Redesigning a minibinder for a response regulator

The surface this binder covers is one helix of the target, with a greasy middle and acidic residues toward both ends, plus a neighbouring loop. The target is a two-component system response regulator from unclassified Nitrospirota, possibly just one domain of it. Every structure and binding effect here is a computed prediction, not a measurement.

Target: MASDKDHSILIVDDEESICLLYQAELDDRGYSVRVQTDGTRAMEDIERFHPDLVILDIKMPGADGLEILDHIKSRFPDIDVILNSAYGSFRNEASARKADGYVIKSSDMTDLLKTIEKVLA

Starting binder, 69 residues: DEEDKKKVAKLKYQFFKLVVKYRRKKADGDDDAEEDLEKILEVYKELKKKLSDRKMERFAEVLEEILNN

Co-folded model of the target and the binder:
Amino acid sequence: MASDKDHSILIVDDEESICLLYQAELDDRGYSVRVQTDGTRAMEDIERFHPDLVILDIKMPGADGLEILDHIKSRFPDIDVILNSAYGSFRNEASARKADGYVIKSSDMTDLLKTIEKVLA
Amino acid sequence: DEEDKKKVAKLKYQFFKLVVKYRRKKADGDDDAEEDLEKILEVYKELKKKLSDRKMERFAEVLEEILNN
């Protein structure tokens, strides 16, 4: 049935431990989850797998999540993006406002889960 | 309750932080990896006190992988 489709999520974050935590919790909720810890390969994964949602860190070695967000919105405007940052200071920047959601990075996934549900609704 | 949920969330994150550290040390041949393994087992036991067997499955799978490699 069309309504039973699992949503696919790509997590882009250089912190492997948070990626593993998020993947485990989201897998348990029925999402199809992939992880990319190398931000310079994020667009390759997005082009290849075309996820429904990208959970995207802003500050990564060798990569800028705000630039990746711009590329996603330019090339794949139907892919939703949630910025998941340790910092709140980017929330009001013009490029960050293109995102479909913004969540402060935490082991407590309450806000992230609420935002995922809202964005994918 | 709300405080217990936050404690469990922190324990889950701690578990994966220790696993990543352990795997990196094992790959580097660092003998200190065994200290991290002891901590992983301790956190695993604490999680087991708080989570159902069903919710523990992912943590048990991860632990089995690191013990067998």

The binder's first helix lies along the target's helix. Binder Y13 and F16 share the target's S17, I18, L20, L21 and A24 between them, while K12 pairs with target E25. From the third helix, R58 reaches target D27. Edits always name binder residues, and each design is built on the current lead, the best so far.

When A9G, F16Y and V62I are introduced, predicted binding is essentially unchanged. Tyrosine keeps the ring against target S17, L20 and L21 but loses A24. Glycine gives up a faint touch on target D108, and position 62, in the third helix, stays off the interface. The starting binder remains the current lead.

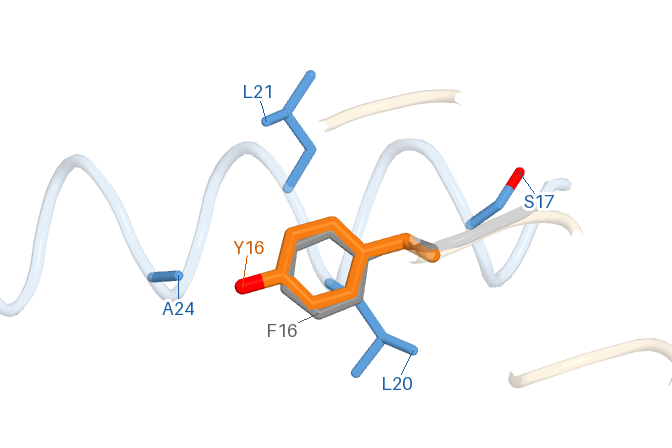
F16Y beside target S17, L20, L21 and A24, with the old side chain gray, the new one orange and target residues blue. Here and below, any dashes link polar atoms that lie close in one sampled model; the text goes by what most predictions agree on, which may be fewer bonds.

The model's verdict on K12Q with R54Q is weaker binding. Neutral glutamine loses the salt bridge from position 12 to target E25 and only brushes L21, while position 54, in the third helix, no longer grazes D28. Binder K55 picks up E25, but shedding positive charge near these acids probably costs more.

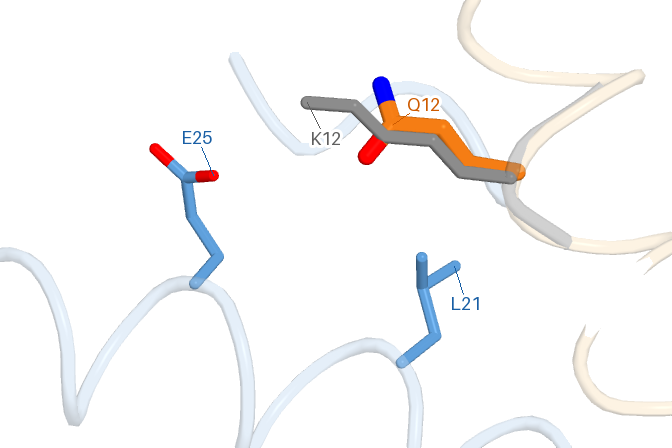
K12Q with target L21 and E25.

What A9P, F16L and R58M do to predicted binding is reduce it sharply. No reliable complex emerges. Proline may distort the first helix, leucine offers the greasy patch less surface than a ring, and methionine cannot pair with target D27.

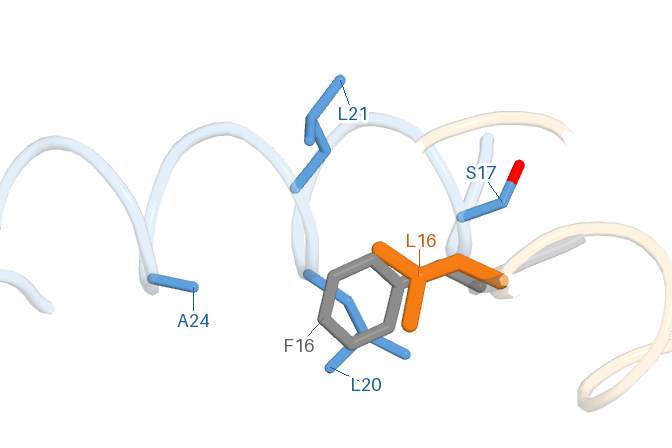
F16L with target S17, L20, L21 and A24.

With K17N, R54H and R58Y, expected binding is far weaker, and the binder's placement becomes uncertain. K17 had rested on target S17, and the arginines lay by D27 and D28. Losing their charge and reach could plausibly hurt on an acidic surface.

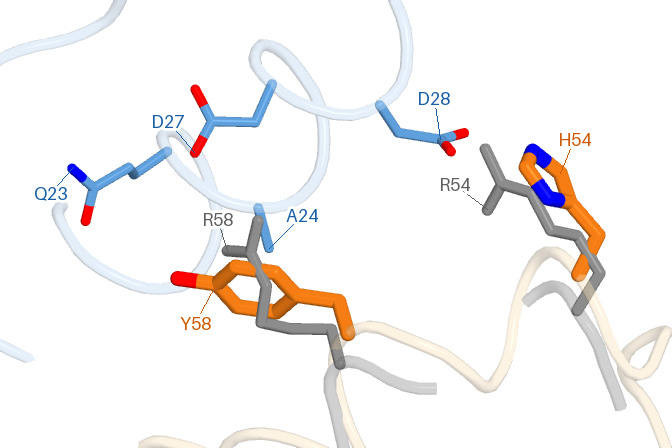
R58Y and R54H with target Q23, A24, D27 and D28.

For K5R and E57A, the model returns improved binding. K5, early in the first helix, had no lasting contact, but arginine forms a salt bridge with target D108 and a hydrogen bond to T110. Binder A9 also settles against D108. Position 57, in the third helix, touches the target in neither form, so arginine is the likelier cause, though removing an acid may help. This becomes the current lead.

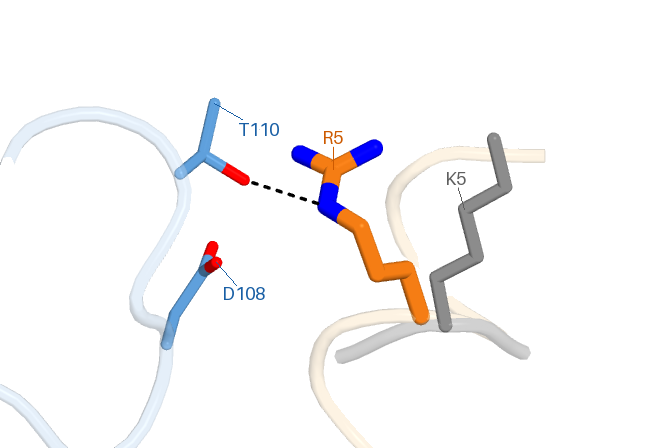
K5R with target D108 and T110.

The A9G and Y13L variant does essentially nothing to computed binding. Leucine gives up tyrosine's hydrogen bond and packing with target E15 but keeps S17, I18, L21 and S107, suggesting that the nonpolar fit matters more. Glycine loosens the contact with the loop, while binder K6 leans onto D108. Neither edit is kept.

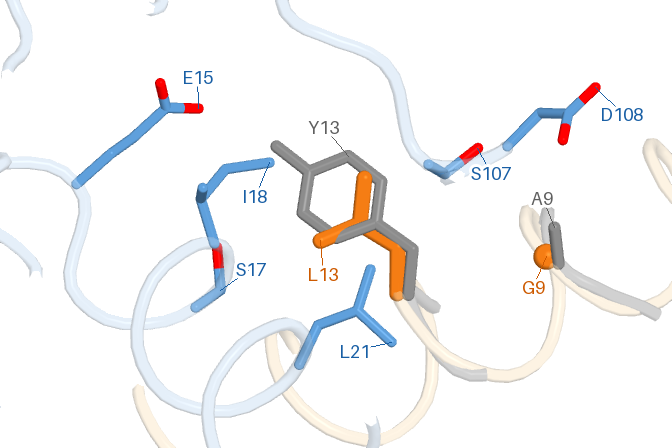
Y13L and A9G with target E15, S17, I18, L21, S107 and D108.

When K6E, K12E and Y13F go into the current lead, predicted binding falls steeply, with no trustworthy pose. Phenylalanine removes only a hydroxyl, so suspicion falls on the charge reversals, which put acids where lysines faced target D108 and E25.

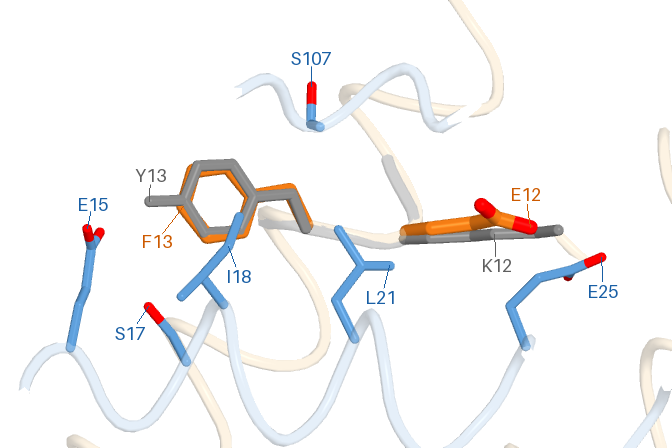
Y13F and K12E with target E15, S17, I18, L21, E25 and S107.

The prediction for A9Q, K12R and F16T is badly impaired binding. The model cannot place this binder with confidence. Arginine keeps the charge facing target E25, but glutamine may crowd the loop where A9 sat, and threonine is too small to replace a ring over L20 and L21.

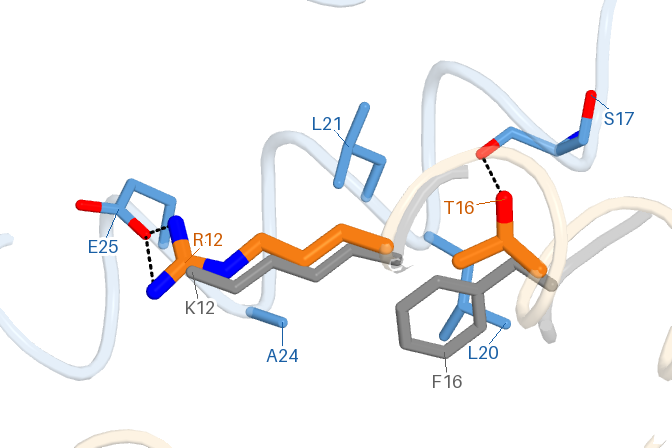
F16T and K12R with target S17, L20, L21, A24 and E25.

What Y13L, F16Y and R58Q do to modelled binding is improve it. L13 again lets go of target E15 while holding S17, I18, L21 and S107, and Y16 covers S17, L20 and L21. Q58 rests on A24, as arginine did, and adds a hydrogen bond to E25. That bond is an appealing explanation, since the other edits each appeared in neutral designs, but no variant isolates it. All three pass into the new current lead.

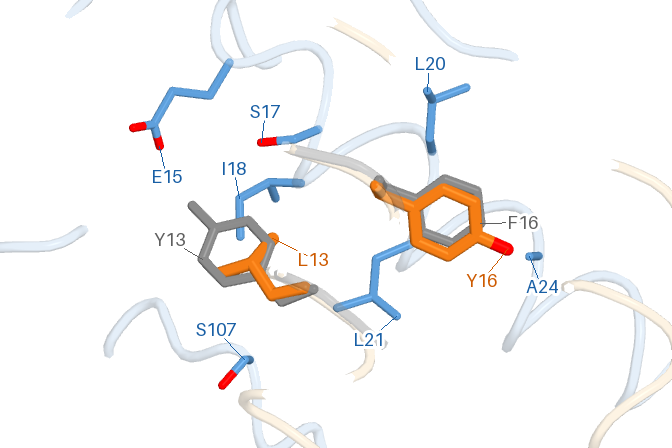
Y13L and F16Y with target E15, S17, I18, L20, L21, A24 and S107.

Introducing R5H, Y16W and R54Y greatly weakens predicted binding and leaves no dependable pose. In the current lead, R5 and R54 form salt bridges with target D108 and D28, which mostly neutral histidine and tyrosine are unlikely to replace. Tryptophan may also be too bulky for the site over L20 and L21.

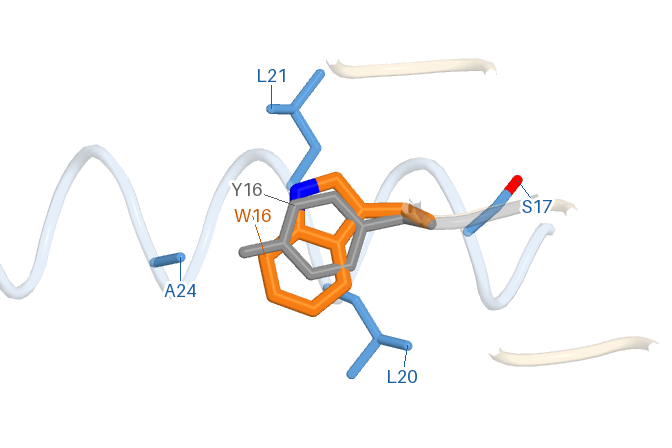
Y16W, laid onto the earlier design's pose, with target S17, L20, L21 and A24.

Model output for K6R and L13V shows much poorer binding, without a convincing complex. K6 only skims target D108, and arginine preserves its charge. Valine is the stronger suspect: it is less comfortable in a helix than leucine and may fall short of target I18 and L21.

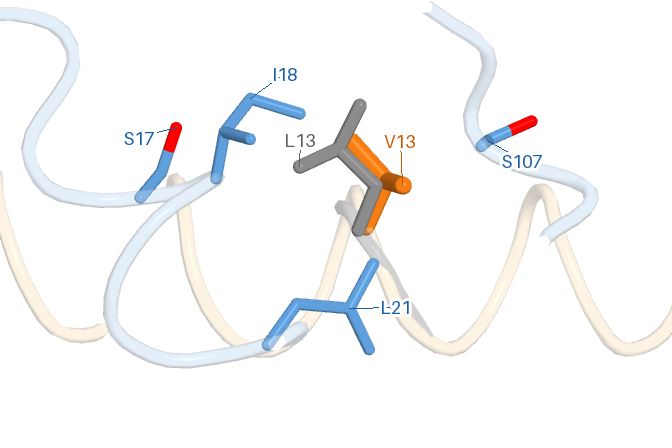
L13V with target S17, I18, L21 and S107.

The effect of R5E, K45E and F59I on expected binding is a large drop. Glutamate loses arginine's links to target D108 and T110, and probably repels D108. Binder A9 also leaves D108, and Q58 loses its bond to E25. Positions 45 and 59, in the second and third helices, stay off the target, though they could affect overall charge or the fold.

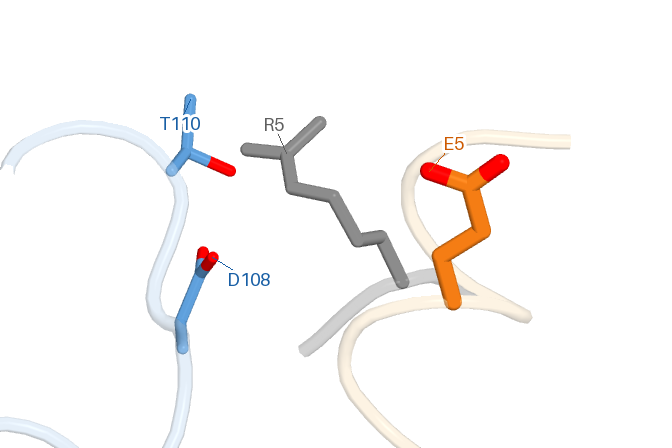
R5E with target D108 and T110.

Once A9L, K12L and L13A are introduced, computed binding is far worse and the pose is unresolved. Leucine may be too large against target S107 and D108, position 12 can no longer pair with E25, and alanine would leave a gap over I18 and L21.

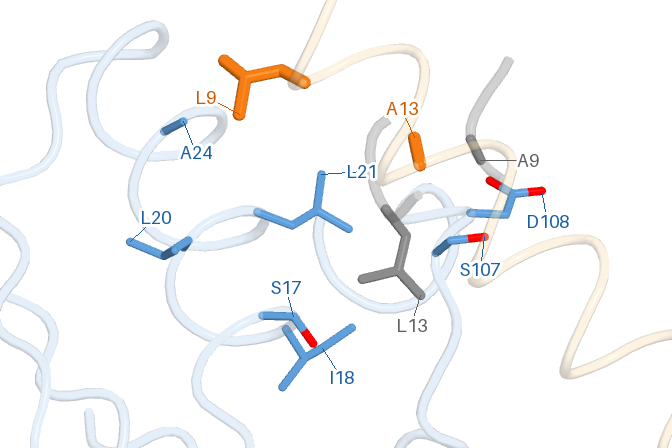
L13A and A9L with target S17, I18, L20, L21, A24, S107 and D108.

For A9N, Y16Q and K17E, the model reports severely impaired binding and finds no firm placement. Glutamine swaps the ring over target L20 and L21 for a polar group, glutamate brings an acid beside S17, and asparagine adds bulk at the loop. Any of these could contribute.

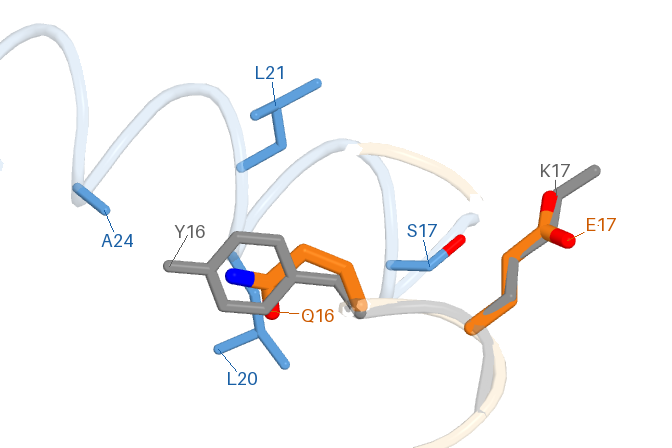
Y16Q and K17E, laid onto the earlier design's pose, with target S17, L20, L21 and A24.

What A9Q, K10R and R54L do to predicted binding is cut it substantially. Position 9 leaves target S107 and D108 and merely grazes E16, suggesting that the binder has shifted. Position 10 loses its slight touch on S107, leucine drops the salt bridge to D28, and binder Q58 comes away from A24 and E25.

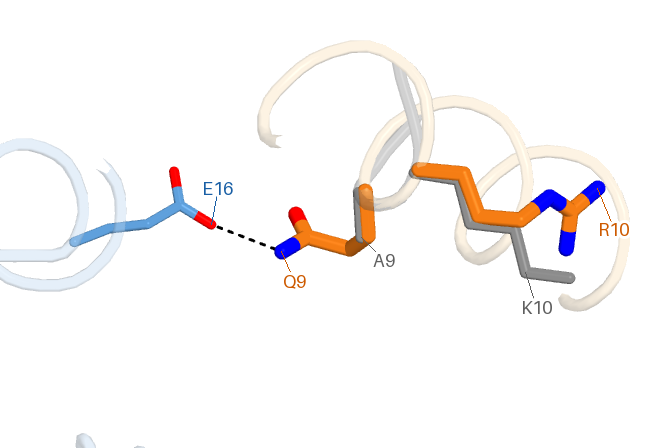
A9Q and K10R near target E16, with the old binder laid onto the new pose.

With R5K, A9R and L13Q in place, modelled binding is much weaker, and no pose is credible. Lysine at position 5 made no lasting contact in the starting binder, arginine may not fit alanine's space by the loop, and glutamine is a polar partner for target I18 and L21.

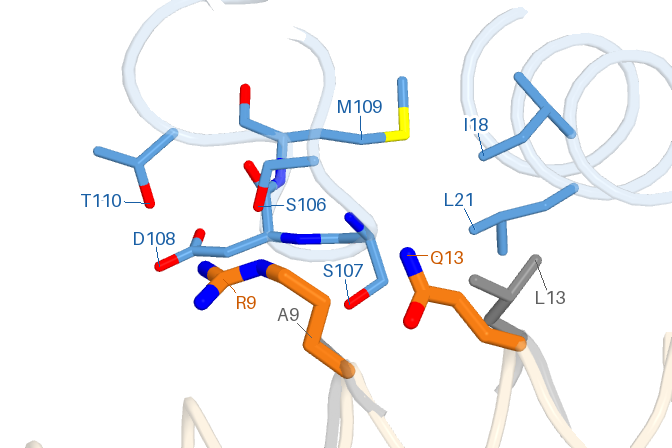
A9R and L13Q, laid onto the earlier design's pose, with target I18, L21 and S106 through T110.

The model's answer for L13E and Y16L is a heavy loss of binding, with no settled complex. Glutamate would press a charge against target I18 and L21, and leucine removes the ring from L20 and L21, so both halves of the nonpolar centre probably suffer.

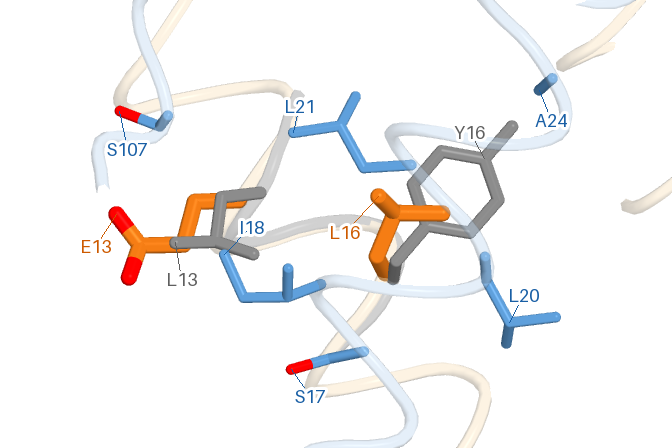
Y16L and L13E, laid onto the earlier design's pose, with target S17, I18, L20, L21, A24 and S107.

The best design overall carries K5R, Y13L, F16Y, E57A and R58Q. It is predicted to bind far better than the starting binder, with a confidently modelled interface.

Final binder: DEEDRKKVAKLKLQFYKLVVKYRRKKADGDDDAEEDLEKILEVYKELKKKLSDRKMAQFAEVLEEILNN

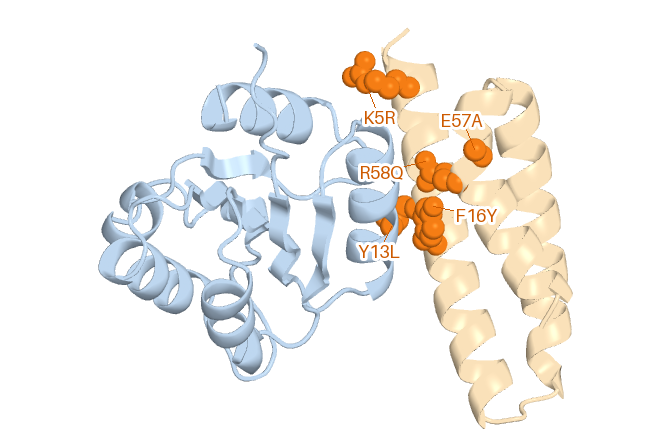
The final complex, with the target pale blue, the binder pale orange and side chains that differ from the start as orange spheres.

On this target, the predictions favor a nonpolar centre surrounded by positive charge. Binder position 13 suits leucine or tyrosine against target I18 and L21, and position 16 suits phenylalanine or tyrosine over L20 and L21. K17 and V20 add packing at target S17. Position 9 should stay small, alanine or glycine, beside S107 and D108. Around the edge, the favored design pairs binder R5 with target D108 and T110, K12 with E25, R24 with E16 and R54 with D28, while Q58 offers E25 a hydrogen bond.

The predictions disfavor acids facing those acidic residues, bulk or proline at 9, shorter or charged side chains or glutamine at 13, and nonaromatic residues or tryptophan at 16. Because the edits always came in groups, these are patterns across designs rather than verdicts on single residues.